User: What surface does this minibinder cover on its target, a minor capsid protein or possibly one domain of it?

Target sequence: MDLEQRLFDAIKANTGVAIKMGYLIPNEGIGLVPAPGSAVIDEDYAGNQDWRYNYSITIRTNDQESAGESLFAIQKYLDGLTELNSNDNSFVFQSLTVSSAPALIMQDTEGNSTFALDMAVFIETNKYEKG

Starting binder: SIFYGVAPKFLNKLEKVEKIIEKLNNGEVKDEIEKGEKIRQVRFLIKQMRDEIETEEERESVLAALQELGKRNPDIAKVVKDEMLN

Structure prediction before any mutation:
């Protein structure tokens, strides 16, 4: 399922923000990371499933103004998102909700701040097949 | 204008429903499969708004907005009826 890659590519292409896939954010950078609480939220007898996938955009930086500008640009794009197409037909996009606006979540004693924007992405899959 | 009196928390989803209706009406869907996907997407958005309703005033304003949108497309009118009016 290519949801994370499609979301990453769409954000990068439509905001110009230099995000990374967020499984490695060792220093400064902006990353897309999976968040806890992803689950099937509905299913029918034909095996169509509605999923909630939680993601965060996380930025670690010493430039709080630039971080805010980047995350608000991303939020503005995501707020208008009506279409996100799978390249392999593994999902059908339903909606995206920004579940937590950009906020400072941590600041260390070295002057680096961590900001996050949280989202819930709602998709439809079929557990038996999608062809 | 058709969204007058609707609480801000519903506006984003109502605007998305409107954009999807425009896509359906302008022939921007390529086949019956994509049409079905768009109708299911609208149904999902309506269910989300329904779950966010906290007051009768909110319910009445959301329903009125959705009924106005439904006038633009018969398939959407049916979805609004099914999800909001039972």
């Amino acid at each position: 399922m290519d949801l994370e890659q499609r979301l990453f590519d769409a954000i990068k292409a439509n905001t110009g923000v230099a995000i990374k896939m967020g499984y490695l954010i060792p220093n400064e950078g902006i990353g897309l990371v999976p968040a806890p609480g992803s689950a099937v939220i509905d299913e029918d007898y034909a095996g169509n499933q509605d999923w909630r996938y939680n993601y965060s955009i996380t930025i670690r930086t010493n430039d709080q103004e630039s971080a805010g500008e980047s995350l608000f640009a991303i939020q503005k794009y995501l707020d208008g998102l009506t279409e996100l197409n799978s390249n392999d037909n593994s999902f059908v996009f339903q909606s995206l909700t920004v579940s937590s606006a950009p906020a400072l979540i941590m600041q260390d004693t070295e002057g680096n701040s961590t900001f996050a924007l949280d989202m819930a992405v709602f998709i439809e899959t079929n557990k038996y097949e999608k062809g | 204008s058709i969204f007058y009196g609707v609480a801000p928390k519903f506006l984003n989803k109502l605007e998305k429903v409107e954009k999807i209706i425009e896509k359906l009406n302008n022939g921007e869907v390529k086949d019956e499969i994509e049409k079905g996907e768009k109708i299911r997407q609208v149904r999902f958005l309506i269910k989300q708004m329904r779950d966010e309703i906290e007051t009768e005033e909110e319910r009445e304003s959301v329903l009125a907005a959705l009924q106005e949108l439904g006038k633009r497309n018969p398939d959407i009118a049916k979805v609004v009826k099914d999800e909001m009016l039972n």

Model: It covers a patch of strands, including target I41, D50, V92 to L96, F122 and E124, and the neighboring helix and loop from D79 to E83. The binder's second helix lies across the strands, while its first meets the helix and loop. All structures and binding outcomes here are computed, and none is measured.

User: The starting design is the incumbent, the best so far. Binder P8, E32 and E68, one in each helix, make no steady target contact. Can P8->E + E32->A + E68->L out-bind it?

Model: No, it is predicted to fall short. The new residues also stay off the target, so contacts don't explain the loss.

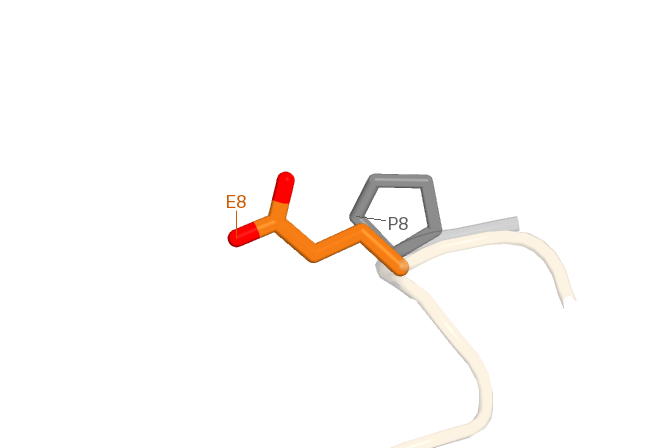
P8->E, with no target residue close enough to draw; close-ups show old side chains in gray, new ones in orange and target residues in blue. In every panel, a dashed line is a polar contact in that particular model; the discussion ignores those that don't recur across predictions.

User: Binder F44, in the second helix, packs against target I41, D50, Q94, S95 and F122. What happens with F44->Y?

Model: Predicted binding deteriorates sharply, and the binder has no reliable placement. Tyrosine adds only a hydroxyl, which may find no suitable partner where the ring sits.

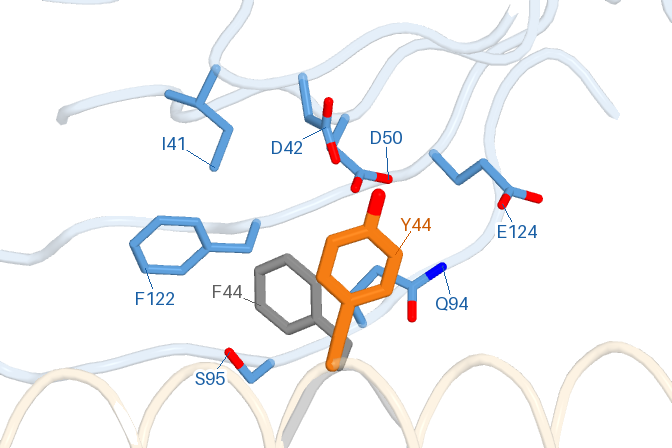
F44->Y overlaid on the incumbent's pose, near target I41, D50, Q94 and F122.

User: Does F44->L, at that same patch, make the binder stick better?

Model: No, modelled binding is much worse, with no convincing docked arrangement. Leucine is hydrophobic too, but probably cannot reproduce the broad, flat packing of a ring.

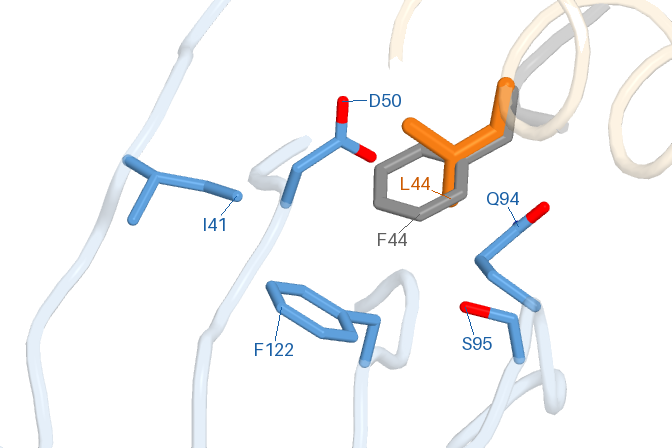
F44->L overlaid on the incumbent's pose, beside target I41, Q94 and F122.

User: Also in the second helix, binder K38 grazes target E83 and binder Q48 hydrogen-bonds to target S95. Can K38->R + F44->Y + Q48->N beat the incumbent?

Model: No, it falls far short in the prediction, and its position is uncertain. Shorter asparagine might miss target S95, but F44->Y alone already gives a loss of this kind.

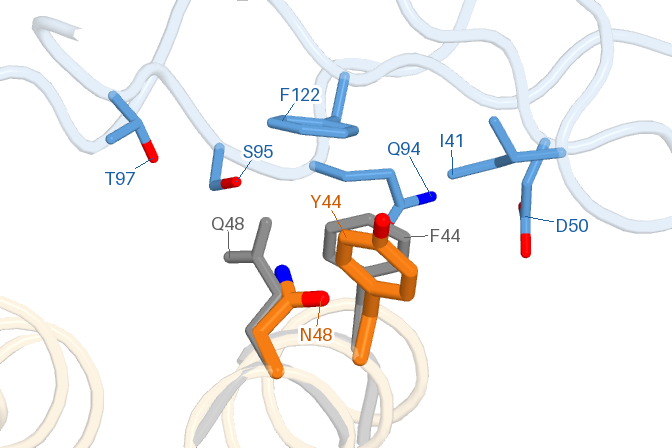
F44->Y + Q48->N overlaid on the incumbent's pose, near target S95, T97 and F122.

User: Binder K47, a turn beyond F44, brushes target D42. What follows from K38->R + F44->Y + K47->E?

Model: Binding probably drops steeply, and no dependable complex emerges. Glutamate could repel target D42, though the tyrosine masks any separate effect.

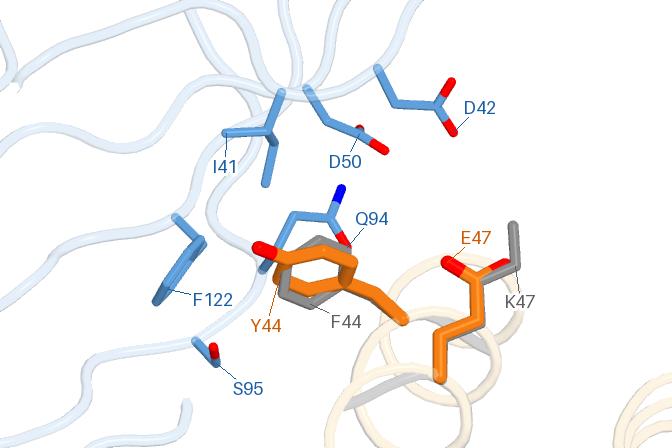
F44->Y + K47->E overlaid on the incumbent's pose, near target I41, D42 and D50.

User: In the first helix, binder N12 hydrogen-bonds to the backbone of target D79. Binder K16 bonds to the backbone of target D79 and L96 and rests against G80 and T82. Does N12->S + K16->I + F44->Y help?

Model: No, expected binding is far weaker, and the docking is unresolved. Isoleucine cannot make lysine's hydrogen bonds and serine has less reach than asparagine, but the tyrosine could account for the whole result.

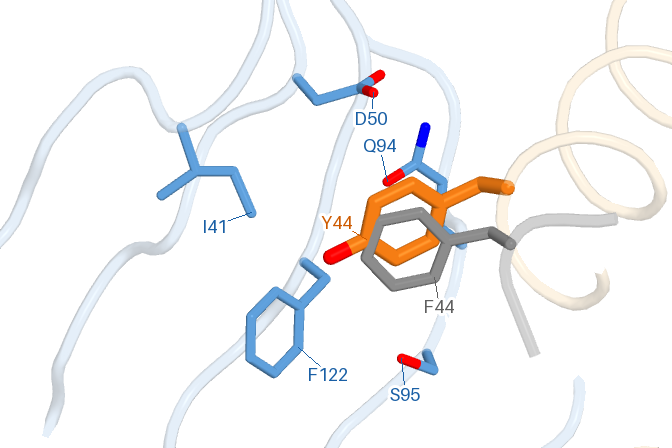
F44->Y among target I41, D50, Q94, S95 and F122.

User: Can N12->D alone, at the contact with the target D79 backbone, outdo the incumbent?

Model: No, it is computed to bind less well. The aspartate only skims target D79, and the hydrogen bond is gone. Asparagine can donate a hydrogen to a backbone carbonyl, whereas charged aspartate cannot and may be repelled by this acidic surface. An unfavorable approach between binder E34 and target E83 also disappears, evidently without compensating.

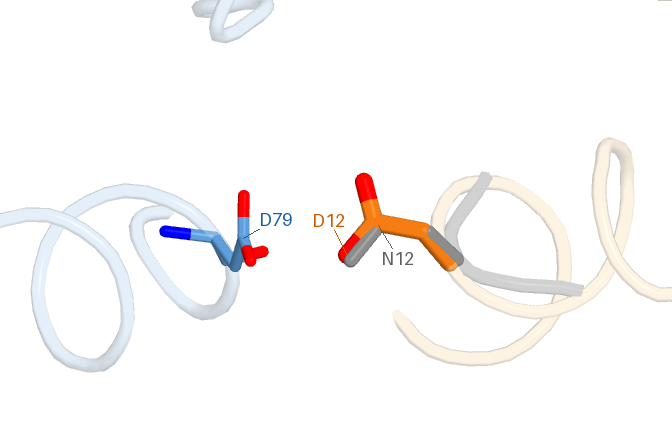
N12->D beside target D79.

User: What about N12->K + F44->S + K47->V, changing the residues that meet target D79, the patch around I41, and D42?

Model: Binding probably deteriorates greatly, with no trustworthy placement. Serine gives up nearly all of the ring's packing surface, a plausible cause, though the replacements cannot be separated.

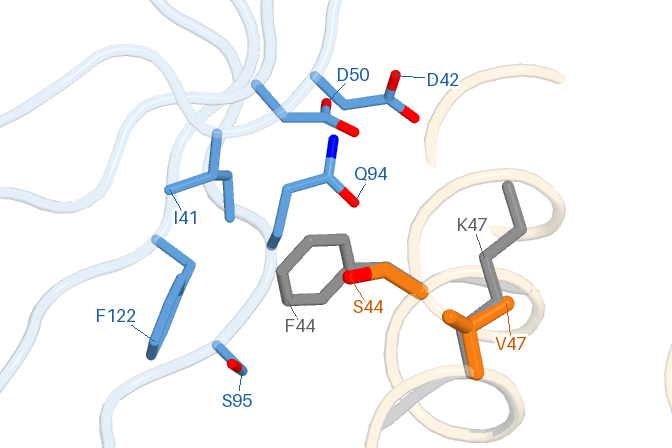
F44->S + K47->V overlaid on the incumbent's pose, near target I41, D42 and F122.

User: Binder Q41, in the second helix, hydrogen-bonds to the backbone of target T82 and Q94 and lies against Q94. Does K16->Q + Q41->F + F44->L tighten binding?

Model: No, predicted binding is much poorer and the arrangement is unclear. Phenylalanine cannot supply glutamine's hydrogen bonds, but F44->L is already very costly by itself.

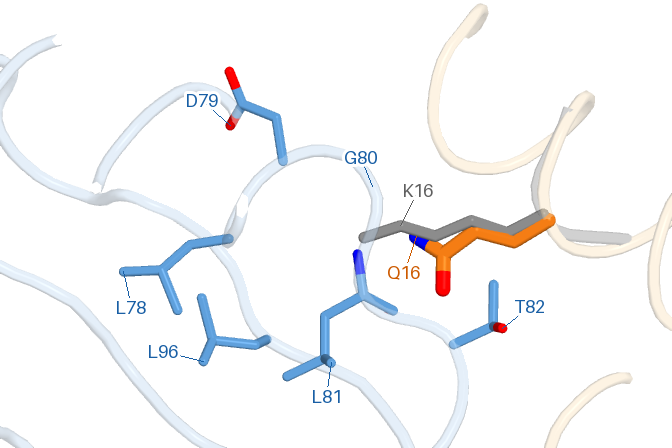
K16->Q overlaid on the incumbent's pose, near target D79, G80, T82 and L96.

User: In the first helix, binder K19 leans on target T82 and binder K23 forms a salt bridge with target E83. In the second, binder L45 just reaches target S95. Can K19->R + K23->Y + L45->F overtake the incumbent?

Model: No, it is predicted to trail far behind, without a settled position even though F44 remains. Tyrosine removes the charge that pairs with target E83, and the added ring at binder position 45 may crowd the interface. Neither effect is isolated.

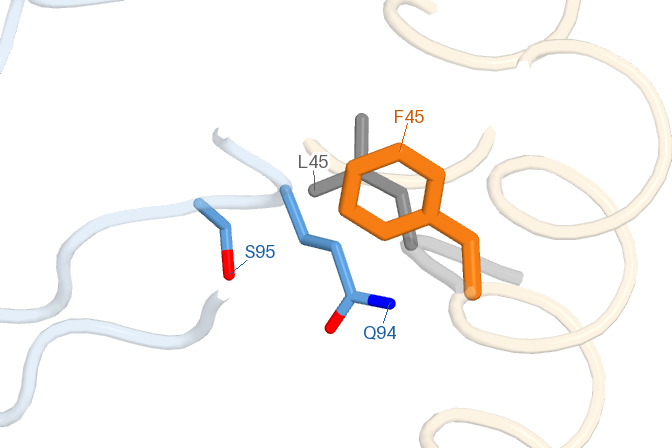
L45->F beside target Q94 and S95.

User: Binder I33, early in the second helix, has no steady target contact. What happens with I33->K?

Model: Binding probably improves, and this becomes the incumbent. The lysine makes no steady contact either, so the reason is uncertain. A positive charge might suit the acidic target at a distance.

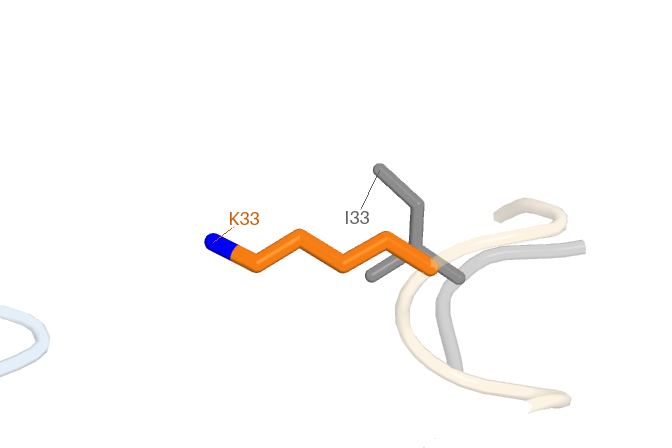
I33->K, with no target residue near enough to show.

User: Binder Y4 in a loop, L24 in the first helix and S61 in the third all lack steady target contacts. Does adding Y4->A + L24->I + S61->G strengthen binding?

Model: Yes, modelled binding improves, and these replacements join I33->K in the new incumbent. None of them engages the target, leaving the gain unexplained by contacts.

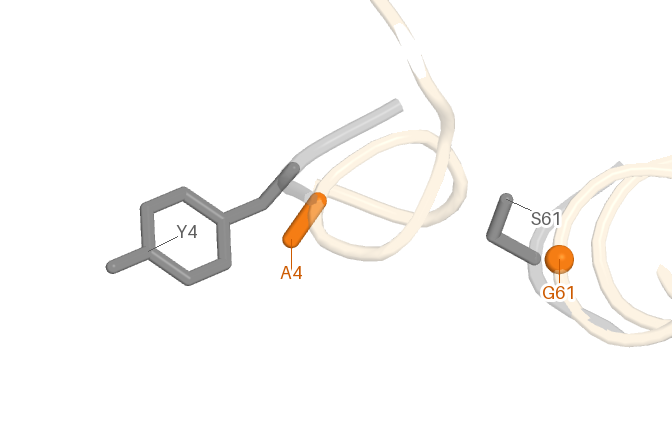
Y4->A + S61->G, with no target residue within drawing range.

User: In this incumbent, binder K16 bonds to the target D79 backbone and rests on G80 and T82. Binder K23 and K47 form salt bridges with target E83 and D42, respectively. Can K16->S + K23->I + K47->P out-bind it?

Model: No, it falls well short in the prediction and has no reliable docking. Both salt bridges become impossible, and proline may distort the second helix close to F44. Any of these could contribute.

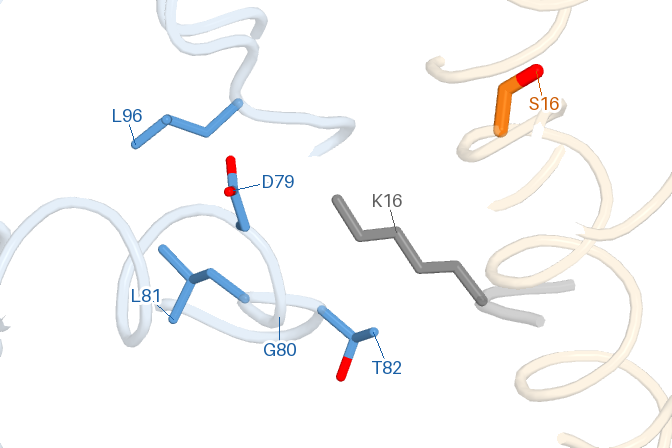
K16->S overlaid on the incumbent's pose, near target D79, G80 and T82.

User: Binder K38 grazes target E83, Q41 bonds to the target T82 and Q94 backbone, and F44 covers the patch around target I41. What does K38->Q + Q41->H + F44->M do?

Model: Binding probably weakens drastically, leaving the complex ill defined. Flexible methionine may be a poor stand-in for a ring, and histidine may miss glutamine's backbone partners, but their effects are entangled.

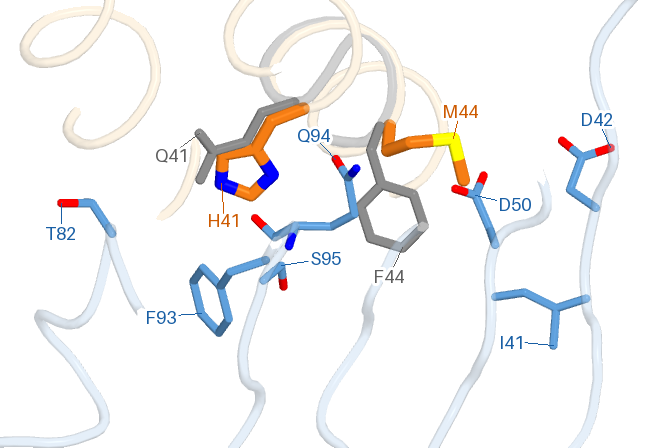
Q41->H + F44->M overlaid on the incumbent's pose, near target I41, T82 and Q94.

User: Binder E52, in the second helix, has no lasting target contact. Does E52->D improve the grip?

Model: No, predicted binding stays roughly where it is, so the incumbent remains. Aspartate keeps the charge and also stays off the target, which fits an unchanged interface.

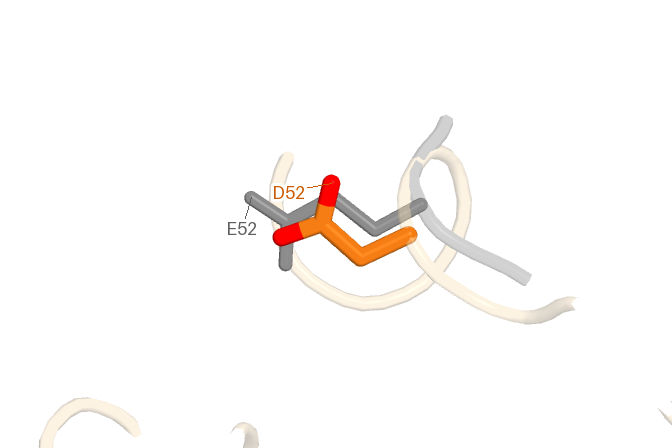
E52->D, with no target residue close enough to appear.

User: Binder R40, a turn before F44, packs against target E124 and forms a salt bridge with it. Can R40->W surpass the incumbent?

Model: No, computed binding is far weaker, with no credible placement. This single replacement points to the arginine itself. Tryptophan probably loses the charge pairing while putting a rigid, bulky ring against a polar surface.

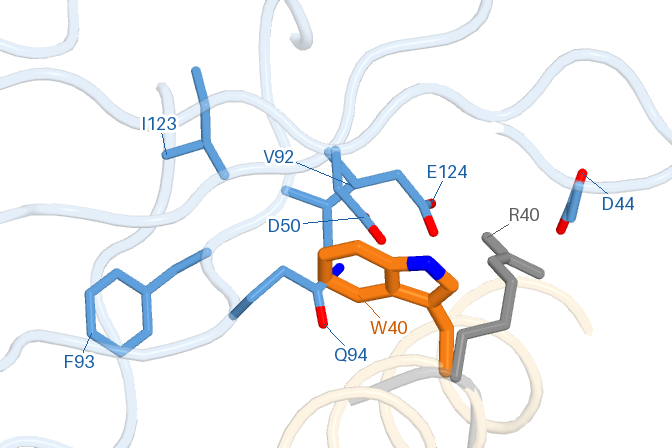
R40->W overlaid on the incumbent's pose, near target D50, V92 and E124.

User: Binder N12 and K16 both bond to the target D79 backbone, and F44 sits against target I41 and F122. What happens with N12->Q + K16->S + F44->W?

Model: Binding probably deteriorates, though the binder still docks. Binder Q12 bonds to the backbone of target L78, D79, L81 and L96, while S16 only rests on target T82. Binder W44 covers much the same patch as phenylalanine and bonds to target S95, which loses its bond to binder Q48. Binder Q41 trades the backbone of target T82 for that of F93, and binder K19 gains a bond to target T82.

A larger ring can apparently be accommodated in this combination, so size alone is unlikely to explain the tyrosine result. The new hydrogen bonds may simply not repay the contacts lost.

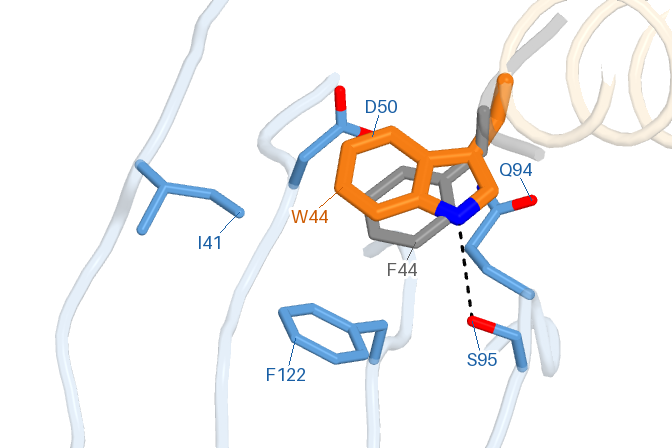
F44->W among target I41, D50, Q94, S95 and F122.

User: Binder E37, in the second helix, packs against target V92, while binder I20 and I39, in the first and second helices, have no steady target contact. Does I20->V + E37->Q + I39->V make it stick better?

Model: Yes, predicted binding improves, giving a new incumbent. Binder Q37 still lies on target V92, and neither valine engages the target. Binder K33 now forms a salt bridge with target E129, binder K19 rests on target T82, and binder E34 no longer sits close to the like-charged target E83. Removing a negative charge may help against this acidic face, although no variant separates that from the valines.

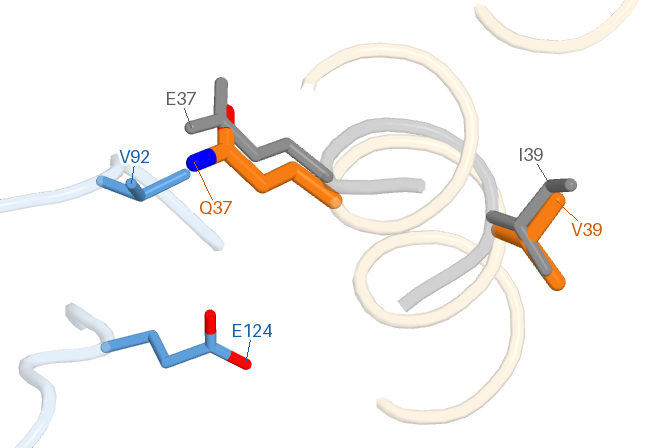
E37->Q + I39->V, with target V92 and E124.

User: Which design is best overall?

Model: That incumbent, which is predicted to bind far better than the start and has a confidently modelled interface. It carries Y4->A + I20->V + L24->I + I33->K + E37->Q + I39->V + S61->G.

Final binder: SIFAGVAPKFLNKLEKVEKVIEKINNGEVKDEKEKGQKVRQVRFLIKQMRDEIETEEEREGVLAALQELGKRNPDIAKVVKDEMLN

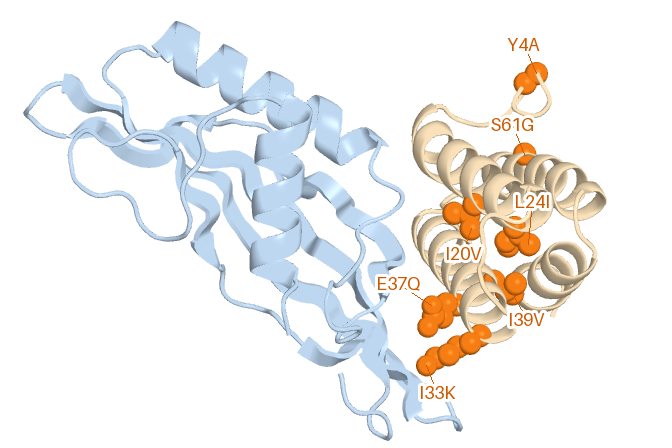
The final complex, with the target in pale blue, the binder in pale orange and side chains that differ from the start as orange spheres.

User: So what does this target want from a binder?

Model: The predictions favor phenylalanine at binder position 44, against target I41, Q94 and F122, and arginine at 40, paired with target E124. Single replacements support both, as well as a neutral hydrogen-bond donor such as asparagine at 12, facing the target D79 backbone.

Around these, the favored design keeps binder K16 and Q41 bonded to the target backbone and binder Q48 bonded to target S95. Binder lysines at 23, 33 and 47 pair with target E83, E129 and D42, respectively, and neutral glutamine at 37 covers target V92. Apart from K33, these are judged only in combinations.

The predictions argue against tyrosine or leucine at binder position 44, tryptophan at 40 and aspartate at 12, and less directly against removing the lysines that face acidic target residues. They favor preserving the central contacts while adjusting charge at the rim and residues away from the interface, where changes can go either way.